# Fitting a Nanobody to the Helices of a DUF4936 Protein

How does a binder grip a helical surface where alanines and leucines sit among charged side chains? Covering the nonpolar groups can pay, but any charge stripped of water along the way needs a new partner. That is the problem posed by this site on a DUF4936 domain-containing protein from Burkholderiales. All structures and binding effects here are model predictions, and experiments might show something different.

The target sequence: MQMSQQWFIYYRIRAEDQAEVIQAVRAFQSALCERWPGLMAQVLRRADRQSELLTLMETYEFEPDRVADDPAWSAGGLPRDIEHAALTLAPWLQSARHTEEFVPCV

The starting nanobody: QVQLQESGGGLVQPGGSLRLSCAASGSIFSVKAMGWYRQAPGKQREPVAISINEDLTVYAEPVKGRFTISRDNAQNKVYLQMNSLKPEDTAVYYCWLANLGSLAYSWGQGTQVTVSS

Modelled complex:
Amino acid sequence: MQMSQQWFIYYRIRAEDQAEVIQAVRAFQSALCERWPGLMAQVLRRADRQSELLTLMETYEFEPDRVADDPAWSAGGLPRDIEHAALTLAPWLQSARHTEEFVPCV
Amino acid sequence: QVQLQESGGGLVQPGGSLRLSCAASGSIFSVKAMGWYRQAPGKQREPVAISINEDLTVYAEPVKGRFTISRDNAQNKVYLQMNSLKPEDTAVYYCWLANLGSLAYSWGQGTQVTVSS
Repeated sequence: MQMSQQWFIYYRIRAEDQAEVIQAVRAFQSALCERWPGLMAQVLRRADRQSELLTLMETYEFEPDRVADDPAWSAGGLPRDIEHAALTLAPWLQSARHTEEFVPCV
Repeated sequence: QVQLQESGGGLVQPGGSLRLSCAASGSIFSVKAMGWYRQAPGKQREPVAISINEDLTVYAEPVKGRFTISRDNAQNKVYLQMNSLKPEDTAVYYCWLANLGSLAYSWGQGTQVTVSS
């Protein structure tokens, strides 16, 4: 098994919008997983205290074998689809979306 | 500037159907996402159905299986077919367009949909 590629995307939203934003993220993550079979996706919230702003994190993970079959998994297609789907969040965003890429240690 | 014009809203009985239309005009890039948001009384505006591209469409969970988005890229139009309507679908429905190159977006003025006996 080759190493998984993992992306972590985080940003701030208003606490009052939490339920709506999480529902919207799960909706586009579900659609992404249907379009990209084998994609694993989650949304997480940083544990904050007494803040008007919350940090959400989207996670995306897939096996490297997908790249061998279709290079769009790592360049162009999937990253573009994630970025474009996230435009549905624009009315709620309080910060830029920050992307971090990780791979397993070898 | 992009201008969006909605049509097709109205009053319908539960279980009925409506078809919303939206025409986009103005400075439109060749690549765009289009779709629909709604805002019920006392609630925040929420996405309903968004066509990101020909291969990626996002539906809100409450409308999956009942609503279908389609688009006519040649005419810069997007449609929302709403079937099996329920009272909780009552809202102002807004057309939405995002220019994917600039990451900018625009709203329509909204069209009222009311589902009531």

Residues are numbered sequentially along each chain, not by an antibody scheme. The nanobody's CDR2 loop lies across target helix residues from A27 to R35 and from D81 to T88. Its CDR3 loop meets target H84, L87 and A90, while its framework reaches target D17, T88, P91 and W92. Each trial modifies the current lead, the best design so far, and is judged against it.

## 1. I52Y

Problem: Does I52Y, in CDR2, compromise recognition of the target?

Solution: Yes, predicted recognition is severely compromised. The isoleucine rests against target H84 and A85, whereas the tyrosine variant has no reliable bound position. A long aromatic ring may not fit so close to the helix. The starting design remains the current lead.

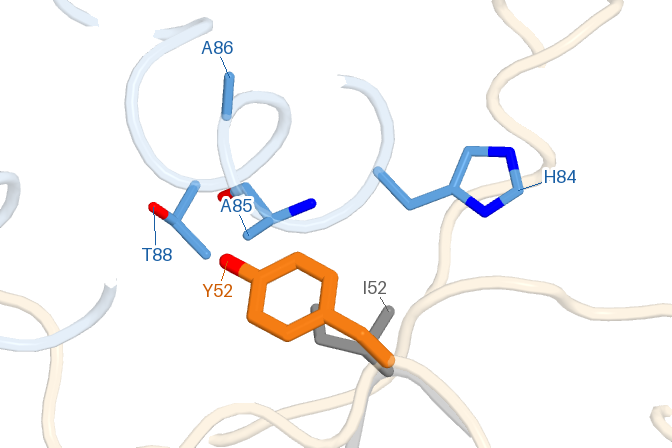
I52Y overlaid on the earlier pose near target H84, A85 and T88, with the old side chain gray, the new one orange and target residues blue. Only one of the repeated predictions is pictured each time, with dashes for its possible hydrogen bonds; the text follows the consensus of the predictions, so the two can differ.

## 2. L100D

Problem: Suppose L100D is introduced into CDR3. What happens to binding?

Solution: Little change is predicted. The leucine touches target H84, while the aspartate makes no lasting contact. Elsewhere, binder K32 now meets target H84 and L87, and binder N53 meets target R80, which may offset the loss. The substitution is not kept.

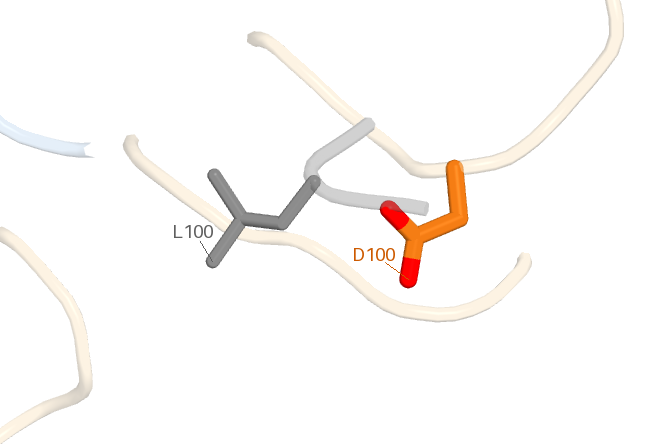
L100D, with the old binder overlaid on the new pose and no target residue near enough to draw.

## 3. Y105W

Problem: Gain, loss or no change from Y105W in CDR3?

Solution: A loss in predicted binding. Both rings lie against target A90, so the contacts do not explain the difference. The larger tryptophan finds no new partner, and the current lead keeps its tyrosine.

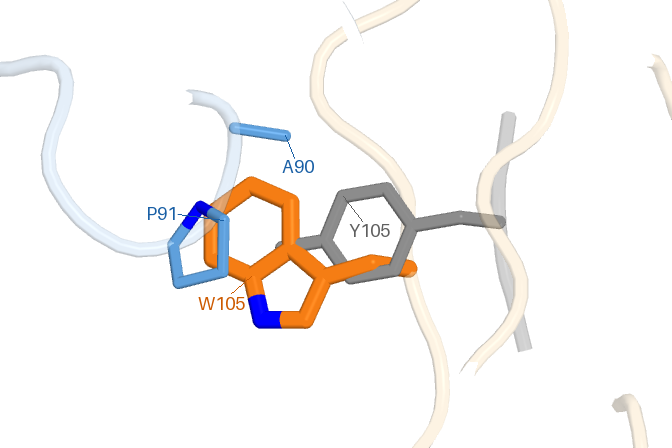
Y105W beside target A90 and P91.

## 4. D55R/Y59K

Problem: Does the CDR2 pair D55R/Y59K compromise recognition?

Solution: Yes, the model predicts a large loss. Binder D55 forms a salt bridge with target R35, and binder Y59 only grazes target A27. The variant cannot be placed with any certainty. Arginine at 55 would set one positive charge against another, a plausible cause, though the lysine may share the blame. Neither is kept.

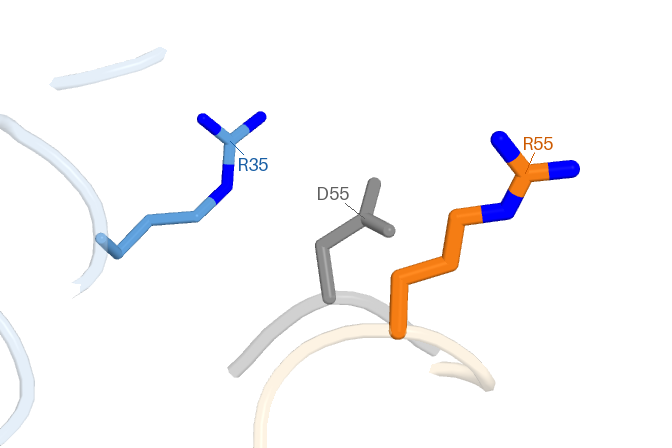
D55R overlaid on the earlier pose, next to target R35.

## 5. D55N/L56V

Problem: Suppose CDR2 receives D55N/L56V. How does binding respond?

Solution: It is predicted to weaken sharply, and no dependable complex emerges. Asparagine keeps the shape of binder D55 but lacks the charge that pairs with target R35. Valine is shorter than binder L56, which reaches target A31, L32 and D81. Either change could loosen the loop's hold, and both are dropped.

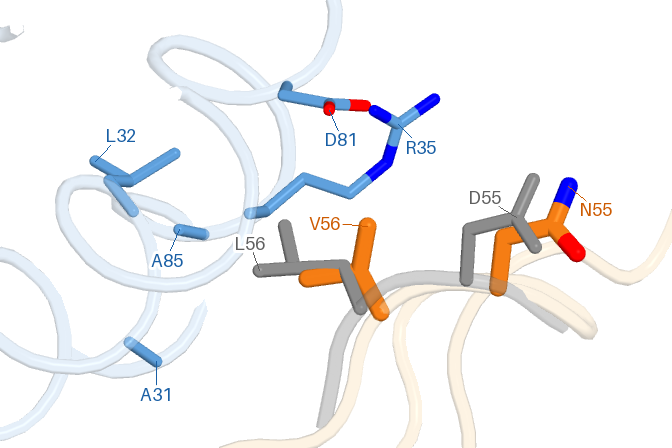
D55N/L56V overlaid on the earlier pose among target A31, L32, R35, D81 and A85.

## 6. D55V/T57I

Problem: Gain, loss or no change from D55V/T57I in CDR2?

Solution: A large predicted loss, with no settled binding position. Valine cannot replace the salt bridge to target R35, and isoleucine adds nonpolar bulk where binder T57 merely brushes target A31. The missing negative charge is again a suspect, but the pairing prevents a firm verdict. The starting design stays.

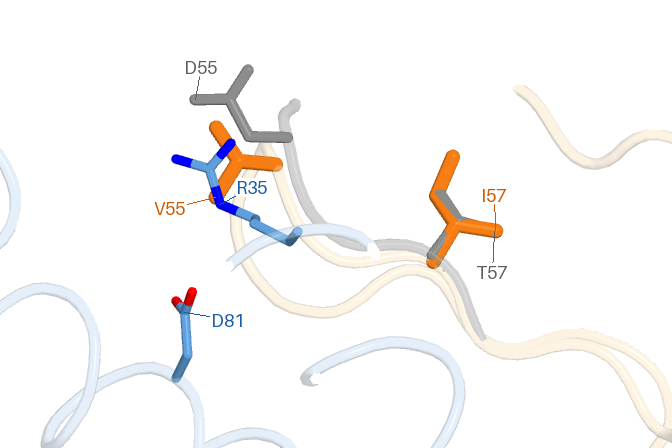
D55V/T57I with target R35 and D81.

## 7. L56F/Y105Q

Problem: Does combining CDR2 and CDR3 substitutions in L56F/Y105Q compromise recognition?

Solution: No, predicted recognition improves. Phenylalanine keeps the leucine's contacts with target A31, L32 and D81 and extends to R35 and A85. A broad, flat ring plausibly suits a patch made of alanine methyl groups and the carbon stems of longer side chains.

In CDR3, glutamine trades the tyrosine's contact with target A90 for a hydrogen bond to the backbone of target L87. Binder D55 also gains a backbone hydrogen bond with target R35, while binder N53 loses its bond to target D81. Neither substitution can be credited alone, and both pass into the current lead.

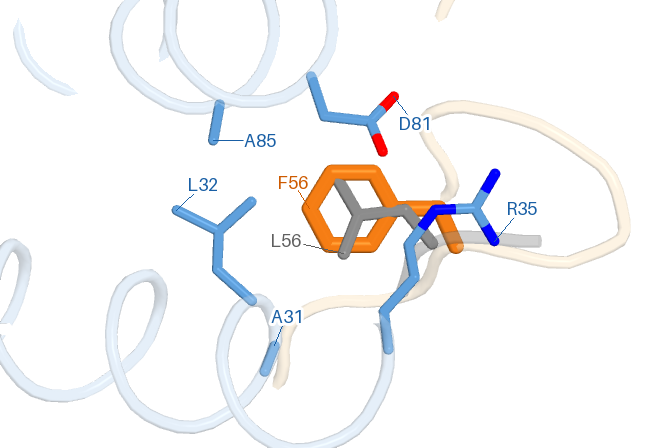
L56F among target A31, L32, R35, D81 and A85.

## 8. V58F

Problem: Suppose V58F is introduced into CDR2. What happens to binding?

Solution: It is expected to weaken greatly. The valine nestles against target A27, F28 and A31, but the phenylalanine variant finds no convincing fit. Small target residues let a binder approach closely, which may leave too little room for a ring here. Valine stays.

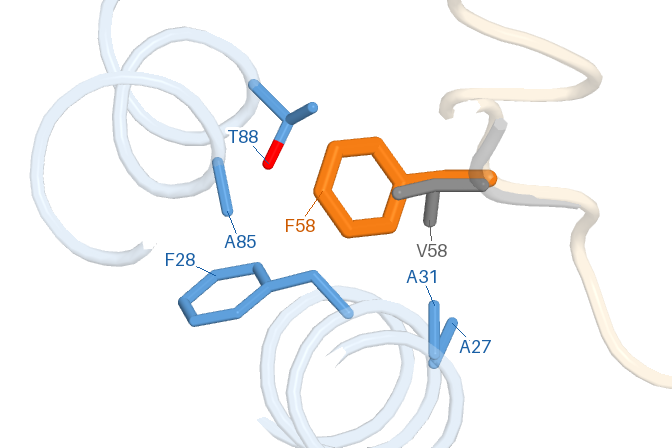
V58F near target A27, F28, A31, A85 and T88.

## 9. V58A/L103R

Problem: Gain, loss or no change from V58A/L103R?

Solution: A steep loss in modelled binding, leaving the bound arrangement uncertain. Alanine trims the CDR2 side chain that meets target A27, F28 and A31. Arginine puts a charge where CDR3's L103 leans on target L87. Both could erode nonpolar packing, but their effects cannot be separated. The pair is discarded.

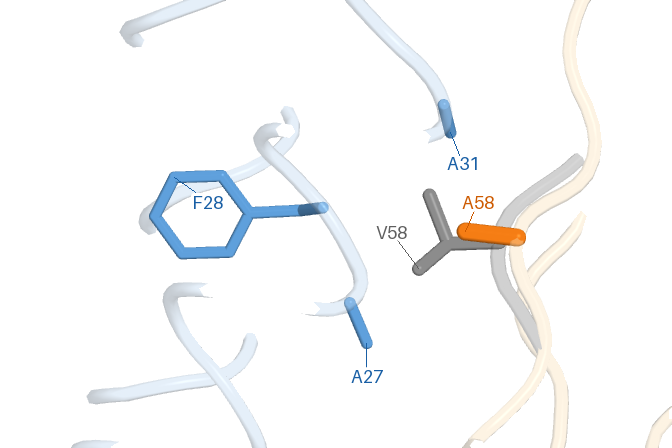
V58A overlaid on the earlier pose beside target A27, F28 and A31.

## 10. L100H

Problem: Does L100H, in CDR3, compromise recognition?

Solution: Yes, predicted recognition suffers badly. Histidine preserves the leucine's contact with target H84 and even adds a hydrogen bond to it, while binder Q105 loses its bond to the backbone of target L87. This exchange does not readily explain so large a drop. A new hydrogen bond need not be a net gain, since both partners must give up bonds to water. Leucine is retained.

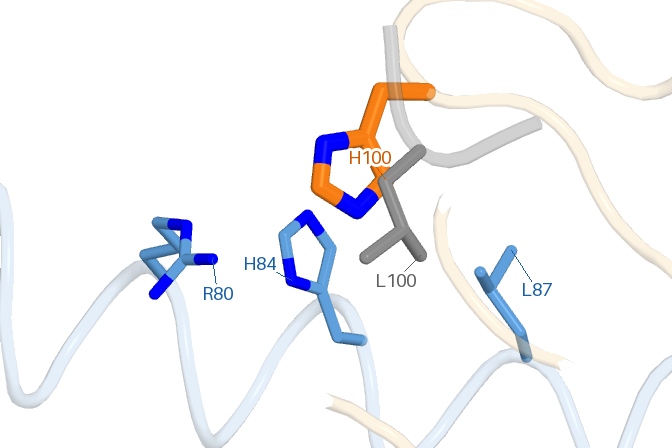
L100H with target R80, H84 and L87.

## 11. L100R

Problem: Suppose the same position takes L100R. What becomes of binding?

Solution: It weakens markedly in the prediction. Where leucine sits against target H84, arginine only skims E83 and H84. Binder F56 loses target A85, and binder L103 and Q105 both lose their interactions with target L87.

A new hydrogen bond from binder N53 to target H84 and a contact from binder W96 to target T88 apparently fail to compensate. The long, charged side chain may nudge the whole interface out of place. The current lead is unchanged.

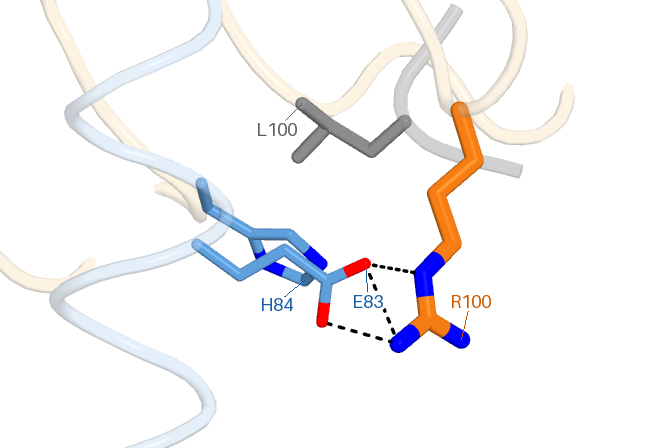
L100R near target E83 and H84, with the old binder overlaid on the new pose.

## 12. F56Y/Y59R

Problem: Gain, loss or no change from F56Y/Y59R in CDR2?

Solution: A heavy predicted loss, without a trustworthy bound structure. Binder F56 lies among target A31, L32, R35, D81 and A85, where an added hydroxyl might be crowded or cut off from water. Binder Y59 has only a glancing contact with target A27, but a new charge there could also matter. Neither substitution goes forward.

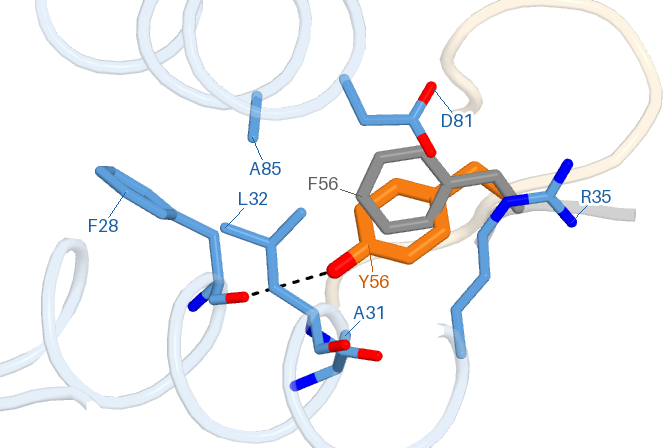
F56Y among target F28, A31, L32, R35, D81 and A85.

## 13. V58Y

Problem: Does V58Y, in CDR2, compromise recognition?

Solution: Yes, computed recognition is far poorer. The valine's fit against target A27, F28 and A31 gives way to an ill-defined complex. Since phenylalanine behaves similarly, the ring's bulk is a likelier cause than the hydroxyl. The tyrosine is set aside.

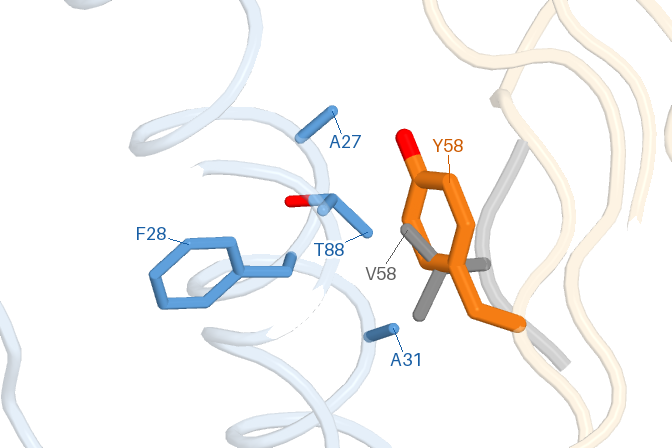
V58Y beside target A27, F28, A31 and T88.

## 14. V58I

Problem: Suppose V58I is introduced instead. What happens to binding?

Solution: It is predicted to improve. Isoleucine keeps target A27 and F28 and exchanges A31 for A85, so it touches both helical stretches. It preserves valine's branching near the backbone and adds just one carbon, perhaps enough to fill space without crowding.

Binder L103 also gains a contact with target E83. Binder Q105 loses its hydrogen bond to the backbone of target L87, which suggests that bond is dispensable. V58I joins the current lead.

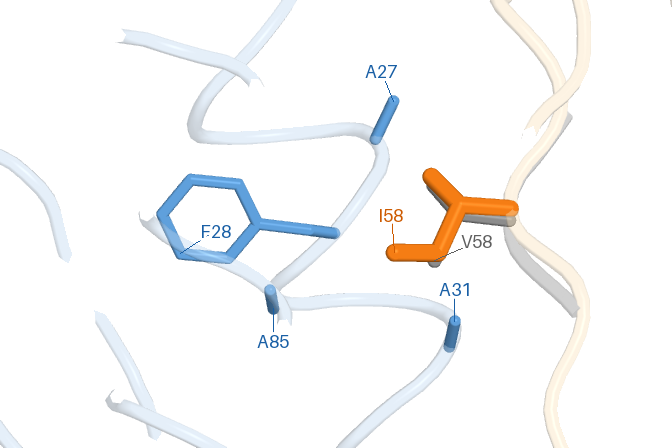
V58I with target A27, F28, A31 and A85.

## 15. D55N/W96Y

Problem: Gain, loss or no change from D55N/W96Y?

Solution: A large loss in predicted binding, with no clear placement on the target. In the current lead, CDR2's D55 makes a backbone hydrogen bond with target R35, and CDR3's W96 covers target L87. Asparagine could in principle keep that bond, so the lost charge or the smaller ring may be responsible. Both substitutions are rejected.

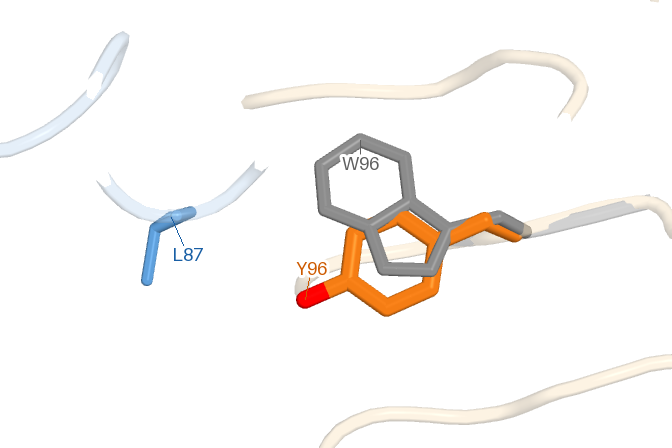
W96Y overlaid on the earlier pose next to target L87.

## 16. F56L/L100R

Problem: Does F56L/L100R compromise recognition?

Solution: Yes, a severe loss is predicted, and the variant has no well-defined binding mode. Leucine removes the CDR2 ring spanning target A31, L32, R35, D81 and A85. Arginine replaces CDR3's L100, which now both touches target H84 and makes a backbone hydrogen bond with it. L100R is damaging by itself in trial 11, so the cost of F56L remains unknown. Neither is adopted.

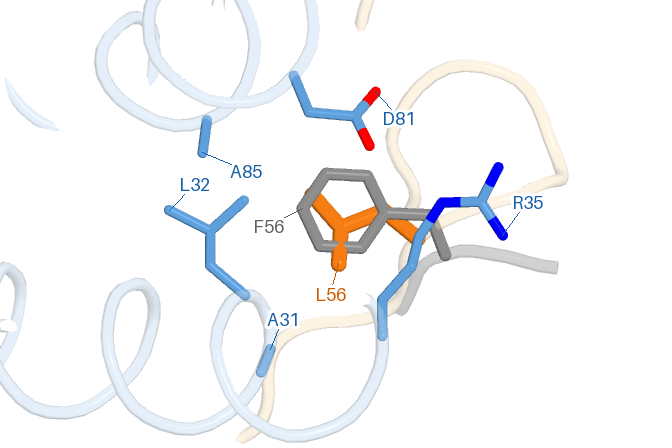
F56L among target A31, L32, R35, D81 and A85.

## The resulting design

The best design comes from trial 14 and carries L56F/V58I/Y105Q. It is predicted to bind far better than the starting nanobody, and its modelled interface is well defined.

Its sequence: QVQLQESGGGLVQPGGSLRLSCAASGSIFSVKAMGWYRQAPGKQREPVAISINEDFTIYAEPVKGRFTISRDNAQNKVYLQMNSLKPEDTAVYYCWLANLGSLAQSWGQGTQVTVSS

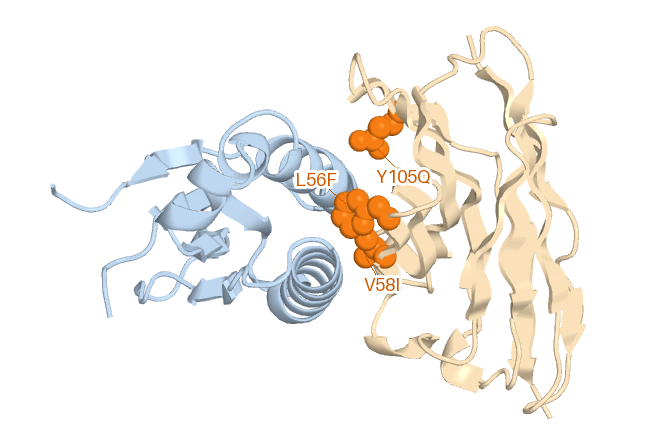
The whole final complex, with the target pale blue, the binder pale orange and side chains that differ from the start as orange spheres.

## What this target wants from a binder

The predictions favor carefully sized nonpolar side chains in CDR2. Binder position 58 gives the clearest lesson: isoleucine, against target A27, F28 and A85, does better than valine, while phenylalanine and tyrosine do far worse. Binder position 52 likewise prefers isoleucine to tyrosine beside target H84. Phenylalanine is favored at binder position 56, although its gain comes jointly with glutamine at 105, where tryptophan is disfavored.

The predictions also support keeping binder D55 near target R35. Every variant that replaces it fares much worse, though each carries a second substitution. At binder position 100, leucine is the safe choice. Aspartate is tolerated in the starting design, but histidine and arginine are best avoided.

The remaining support comes largely from binder W96 and L103 on target L87, and from binder Y37, P47 and I50 around target T88, P91 and W92, with Y37 hydrogen bonding to the target backbone. None of these is tested alone, so the cautious course is to preserve their aromatic or nonpolar character. Overall, the predictions favor close nonpolar packing across the helices, without rings at binder positions 52 and 58 or added positive charge in the contacting loops.